Scientist: How does a nanobody grip a surface where acidic and basic side chains lie close to exposed hydrophobic ones? That is the problem posed by the helices and loops of this helix-turn-helix protein from Cytophagales.

The target sequence is: MMAKRKTKSTKPILNRIKEVLEEQGKTQTWLAEKLDKDFVTVTRYVNNHRQPSLETLFEIGRVLRVNPKDLINY

The starting nanobody, numbered sequentially and not by an antibody scheme, is: QVQLVESGGGLVQPGGSLRLSCAASGIILERGTPGWYRQAPGKQRELVARSLTPSRSKYADSVKGRFTISRDNDKSTVYLQMNSLKPEDTAVYYCNIKYDDPDEDEPVHSWGQGTQVTVSS

Folding the sequences together gives this model.
């Protein structure tokens, strides 16, 4: 019970980065290396705990070869 | 709770080597970015090395080429291999792990108690 199941995050799910990574068979580690960011920063984007800046979102789109609009969750 | 315990510090002659260890409990090591910091008397704590991803690490300029951070996920342990030690490397060395906690708005940092490294003739 040490990692007592924390309450689930209440932050909105605004991006689809996780889904796009899964569709492309890419890992969070791979993305962190391509963005030159530490793994925890990328994990927080992927889990929607922190949204990337628009600048970073466009960079993610370039790295994943998708239109940034496809990284936004409507 | 995350706990970090450093070991491997001690007294060594210039040019010598030491390997610091940091045993982590309460966390899955792969989910964090571990690092080593140091603090000499009268100085601010400074970053020495951080494992950004399993294949990429960042080092202070003063230690590049001499120090190597690594991890053994099976043992939940982070290492700092220190070679070609100099008197200016004398400090208390601290293990740190940065990680994501869904209940927190910012990344969380956990720190060890520190281990003394003294380089002197």
């Amino acid at each position: 019970m040490m990692a007592k199941r924390k309450t689930k995050s209440t932050k909105p799910i605004l991006n689809r980065i996780k889904e796009v990574l899964e569709e492309q068979g890419k890992t969070q580690t791979w993305l962190a290396e391509k963005l030159d960011k530490d793994f925890v920063t990328v994990t927080r984007y992927v889990n929607n705990h922190r949204q990337p800046s628009l600048e970073t979102l466009f960079e993610i789109g370039r790295v994943l070869r998708v239109n940034p609009k496809d990284l936004i969750n409507y | 709770q995350v706990q970090l315990v450093e070991s491997g510090g001690g007294l060594v002659q210039p040019g010598g080597s030491l390997r610091l260890s940091c045993a982590a409990s309460g966390i899955i090591l792969e989910r964090g970015t571990p690092g080593w910091y140091r603090q000499a008397p009268g100085k601010q704590r400074e970053l020495v090395a951080r494992s950004l991803t399993p294949s990429r690490s960042k080092y202070a300029d003063s230690v590049k080429g001499r120090f190597t951070i690594s991890r053994d996920n099976d043992k939940s342990t982070v290492y700092l291999q220190m070679n070609s030690l100099k008197p200016e490397d004398t400090a208390v060395y601290y293990c740190n792990i940065k990680y994501d906690d869904p209940d927190e708005d910012e990344p969380v940092h956990s720190w060890g108690q520190g281990t003394q490294v003294t380089v002197s003739s």

Colleague: The structures and the changes in binding are all computed predictions, with nothing measured at the bench.

Scientist: What happens with T33->K in the binder's CDR1, plus L52->F and T53->R in CDR2?

Colleague: Together they are predicted to impair binding severely, so the starting design remains the running best. Originally, binder T33 rests against target D38, F39 and V40, binder L52 shares a backbone hydrogen bond with target F39, and binder T53 hydrogen-bonds to target E33. The variant has no reliable placement. Three larger side chains may crowd the interface, but none can be singled out.

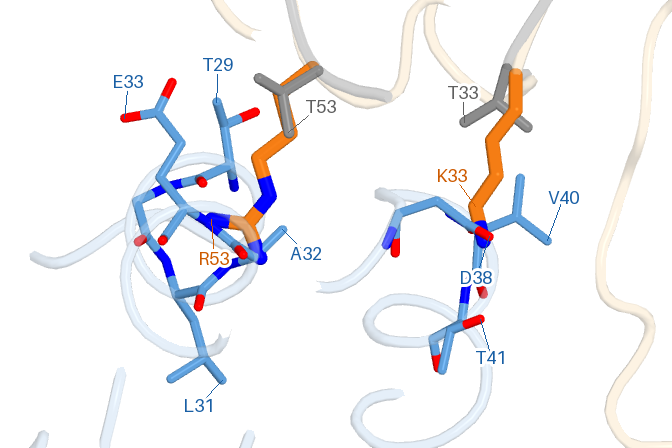
T53->R and T33->K are overlaid on the earlier pose near target E33, D38 and V40, with old side chains gray, new ones orange and target residues blue. The close-ups each come from a single predicted structure, whose polar contacts are dashed; the discussion ignores those that don't recur across predictions.

Scientist: What about K98->R and E104->D in CDR3?

Colleague: Expected affinity is about the same, and neither is kept. Arginine preserves the lysine's salt bridge to target D38 but loses its packing on target V40. Binder D104 gains backbone-mediated hydrogen bonds with target K11 and R44, with no net benefit.

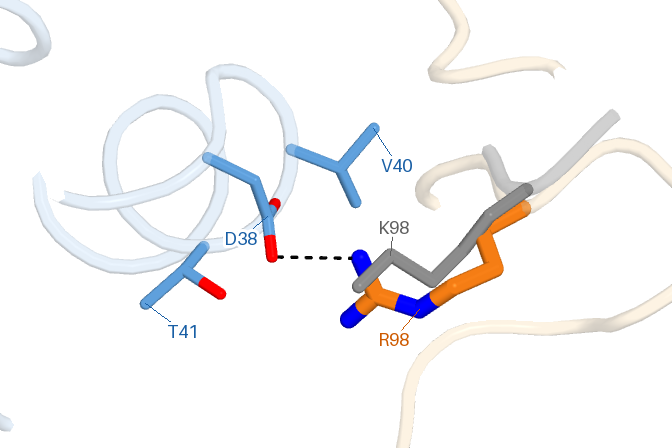
K98->R is shown beside target D38, V40 and T41.

Scientist: And E106->Q, also in CDR3?

Colleague: Predicted binding hardly moves, so the running best stands. The glutamate only grazes target R44 and R50, and glutamine still grazes R44, which suggests this charge contributes little.

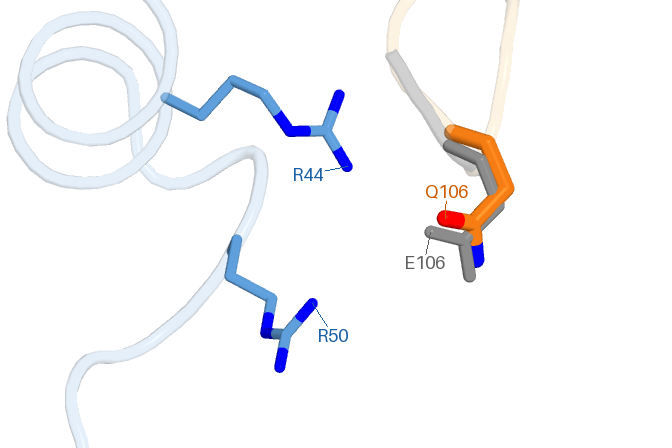
E106->Q appears with target R44 and R50.

Scientist: How does P102->G fare in that loop?

Colleague: It leaves modelled affinity essentially unchanged and is set aside. Both proline and glycine merely brush target S9 and H49, so neither seems to engage that patch.

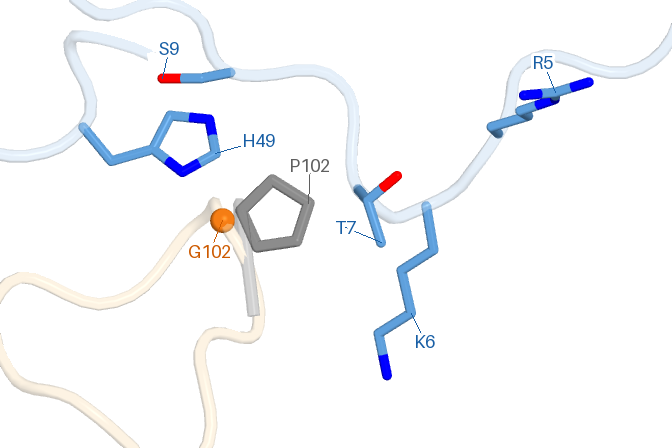
P102->G is drawn near target K6, T7, S9 and H49.

Scientist: Suppose a round combines G32->Y and T33->S in CDR1 with K98->R.

Colleague: That is expected to reduce affinity sharply, and it is dropped. Binder G32 originally skims target V40, while binder T33 and K98 pack against it. Afterwards, no dependable arrangement emerges. Since K98->R is tolerated in an earlier pairing, tyrosine's bulk or the loss of threonine's methyl group looks more suspect, though neither is isolated.

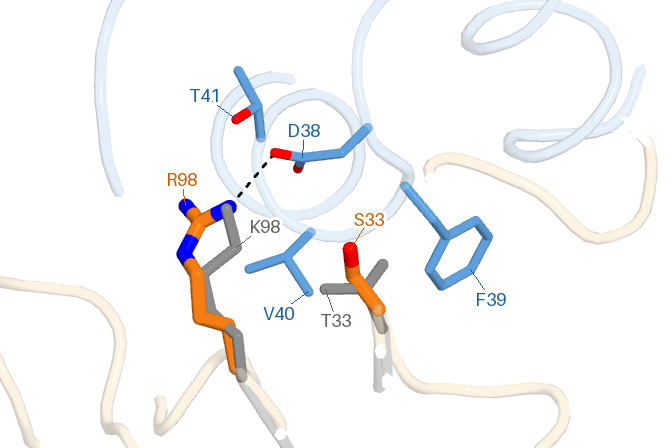
K98->R and T33->S are shown with target D38, F39, V40 and T41.

Scientist: What do G32->E and the CDR2 replacement S55->F do?

Colleague: They make little difference to predicted binding and are not retained. Binder E32 gains a salt bridge to target R5, while binder position 55 trades a hydrogen bond with target E33 for packing on target T29. Gains and losses may cancel.

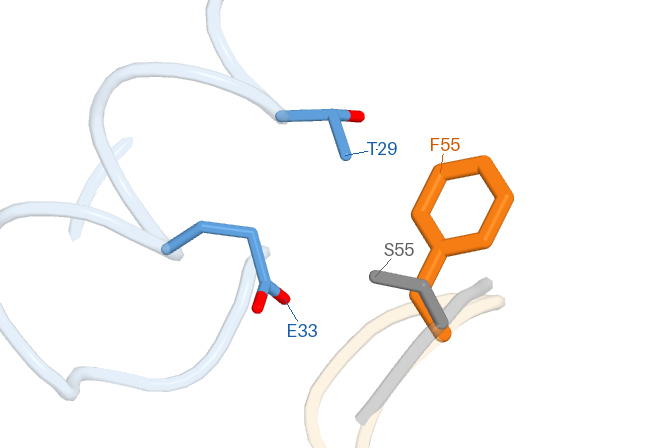
S55->F appears beside target T29 and E33.

Scientist: How about R56->D in CDR2 with P102->L in CDR3?

Colleague: This pair is predicted to improve binding and becomes the running best. Where proline made only glancing contact, leucine lies against target K6, T7, K8, S9 and H49. Even polar residues offer carbon surfaces for such packing. Binder D56, however, gives up a salt bridge to target D36 and puts a like charge beside it. Elsewhere, binder T33 gains a hydrogen bond to target D38, and binder K98 gains one to target T41. Leucine is a plausible source of the benefit, but the pairing leaves that unproven.

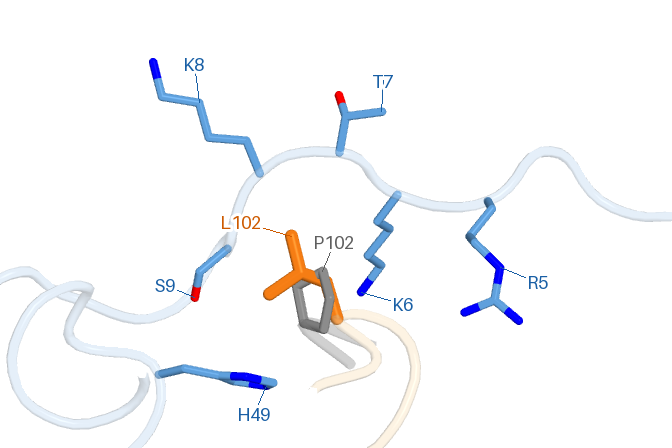
P102->L is shown with target K6, T7, K8, S9 and H49.

Scientist: From there, what follows from R31->S in CDR1 and D56->E?

Colleague: Affinity is expected to be greatly reduced, so both are discarded. Binder R31 lightly touches target F39 and V40 beforehand, and the variant cannot be placed with confidence. A longer acid might worsen repulsion from target D36, or the arginine might support its own loop. The contacts do not settle it.

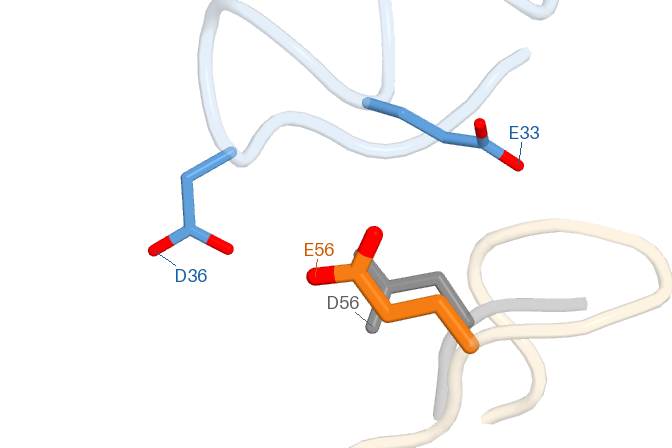
D56->E is overlaid on the earlier pose near target E33 and D36.

Scientist: What does L52->N do alone in CDR2?

Colleague: It is expected to enhance affinity and joins the running best. Asparagine keeps the backbone hydrogen bond to target F39 and the packing on D38, and adds packing on target K37. Binder K58 also gains a salt bridge to target D36. A small polar amide probably suits these charged neighbours better than leucine does.

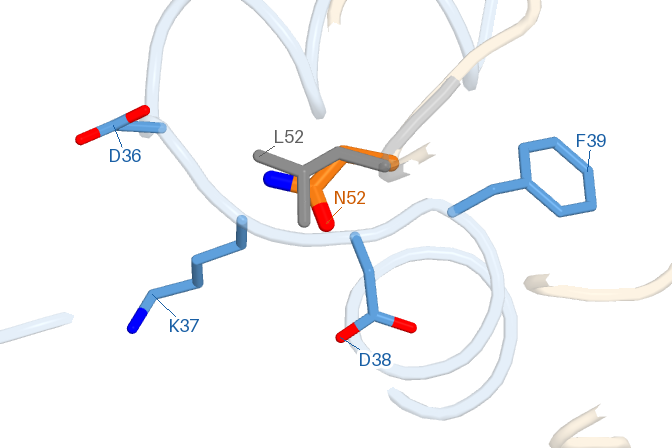
L52->N is drawn with target D36, K37, D38 and F39.

Scientist: And D100->S, E106->Q and P107->W together in CDR3?

Colleague: The prediction is badly impaired binding, and none carries forward. In the running best, binder D100 forms a salt bridge with target R44 and a hydrogen bond with target H49, while binder P107 leans on that same arginine. The variant yields no trustworthy pose. With E106->Q neutral earlier, the missing aspartate or the bulky tryptophan is the likelier cause.

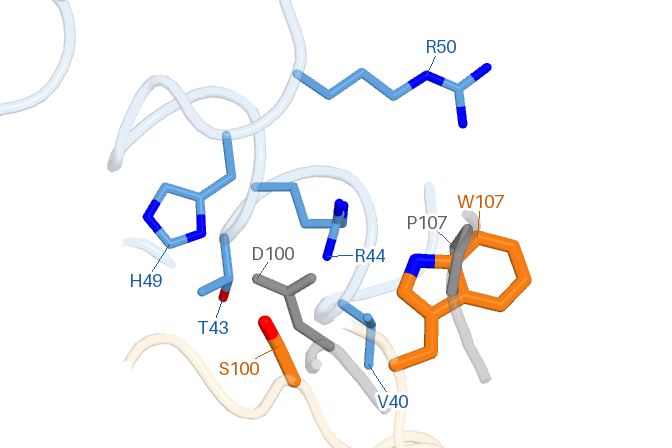
D100->S and P107->W appear near target V40, R44, H49 and R50.

Scientist: What is the effect of R31->W in CDR1?

Colleague: This single replacement is predicted to impair binding heavily and is rejected. Arginine has only marginal contact with target F39 and V40, yet tryptophan leaves the binder without a convincing placement. The contacts don't explain this, but nearby hydrophobic residues evidently do not guarantee that an aromatic will fit.

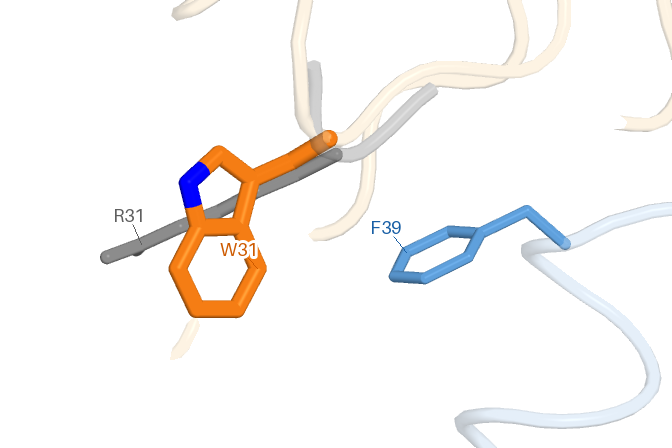
R31->W is overlaid on the earlier pose beside target F39.

Scientist: How do L102->P, D105->N and P107->K fare in CDR3?

Colleague: They are expected to reduce affinity substantially, so the running best stays. Proline surrenders leucine's packing on target K8, S9 and H49. Binder N105 still contacts target K11 but loses the salt bridge, and binder K107 scarcely touches target R44, where proline packed. Any of these losses could contribute.

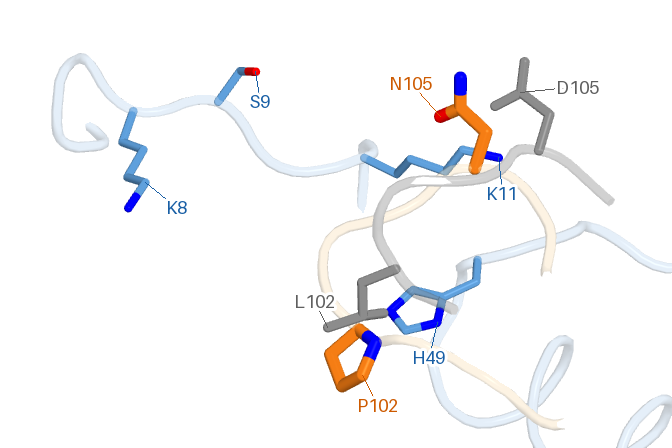
L102->P and D105->N are shown with target K8, S9, K11 and H49.

Scientist: What about G32->A in CDR1, with P54->E and D56->R in CDR2?

Colleague: Binding is predicted to improve, and all three enter the running best. Restoring arginine removes the like charge beside target D36 while keeping contact with target E33. Its original salt bridge does not return, and binder K58 loses its own to target D36. Binder A32 only skims target F39 and V40, and binder E54 has no steady partner, where proline grazed target T29. Relief of repulsion is a reasonable guess, though changes in loop shape could also matter.

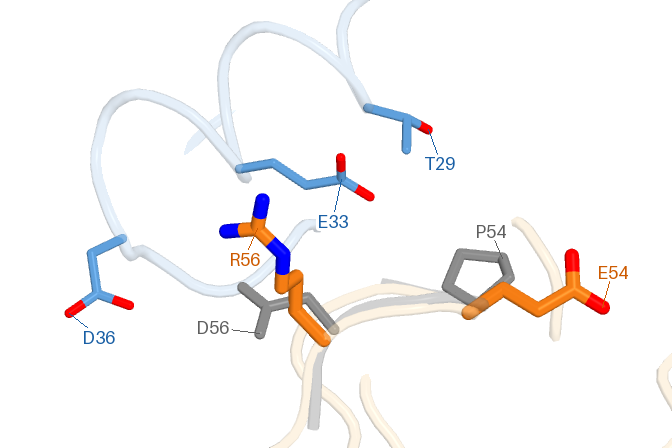
D56->R and P54->E appear with target T29, E33 and D36.

Scientist: What happens with D100->G alone in CDR3?

Colleague: A large reduction in affinity is expected, so aspartate stays. Glycine loses the salt bridge to target R44 and the hydrogen bond to target H49, and just brushes V40. Binder L102, D103 and E104 lose contacts too, suggesting that the aspartate also holds the surrounding loop against the target.

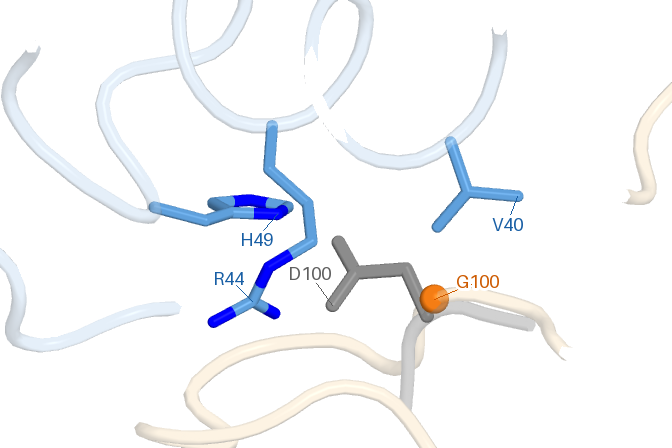
D100->G is drawn near target V40, R44 and H49.

Scientist: And a round pairing D100->S with P107->D?

Colleague: It is predicted to impair binding markedly and is not adopted. Binder S100 hydrogen-bonds to target R44 but loses the salt bridge and the bond to target H49. Binder D107 forms its own salt bridge to target R44 in place of proline's packing. That fails to compensate, so the acid's position apparently matters as well as its charge.

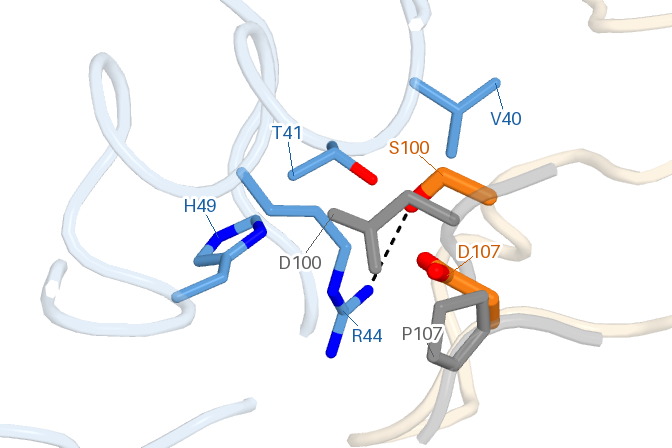
D100->S and P107->D are shown beside target V40, T41, R44 and H49.

Scientist: What does E30->G do in CDR1?

Colleague: Computed binding stays level, and the running best is unchanged. Either residue barely reaches target F39, consistent with a peripheral position.

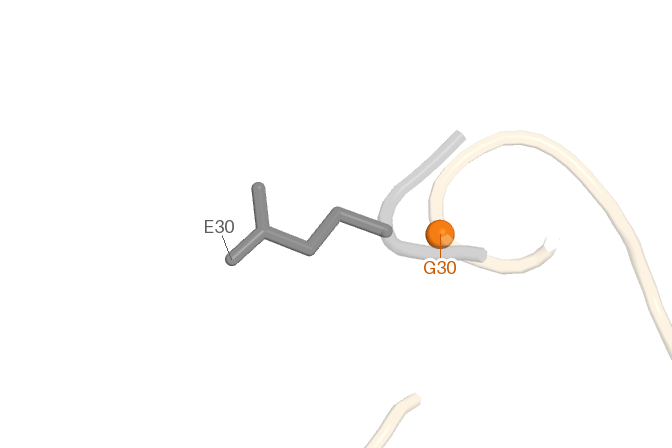
E30->G is shown with no target residue close enough to draw.

Scientist: Which design comes out best overall?

Colleague: The one carrying G32->A, L52->N, P54->E and P102->L, with position 56 back to arginine. It is predicted to bind far better than the start, with a confidently modelled interface.

Its sequence is: QVQLVESGGGLVQPGGSLRLSCAASGIILERATPGWYRQAPGKQRELVARSNTESRSKYADSVKGRFTISRDNDKSTVYLQMNSLKPEDTAVYYCNIKYDDLDEDEPVHSWGQGTQVTVSS

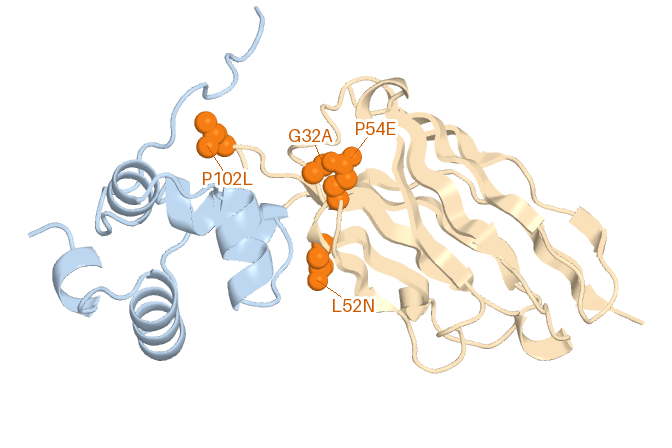
The whole final complex shows the target in pale blue and the binder in pale orange, with side chains that differ from the start as orange spheres.

Scientist: So what does this target want from a binder?

Colleague: The predictions favor a CDR3 with well-placed acids facing the basic patch. The clearest case is binder D100 against target R44 and H49, accompanied by binder D105 against target K11. They also favor leucine at binder 102, along target K6 to S9, and proline at binder 107, although that evidence comes from combined replacements. A positive side chain at binder 98 pairs with target D38.

In the other loops, they favor compact polar residues: binder T33 and N52 around target D38, and binder T53 and S55 hydrogen-bonding to target E33, with S55 apparently replaceable. Binder positions 30 and 106 tolerate the replacements tried singly. The things to avoid are removing or relocating the acid at binder 100 and putting tryptophan at binder 31. Less certainly, the predictions argue against enlarging binder 33, 52 and 53 together, or leaving an acid at binder 56 beside target D36.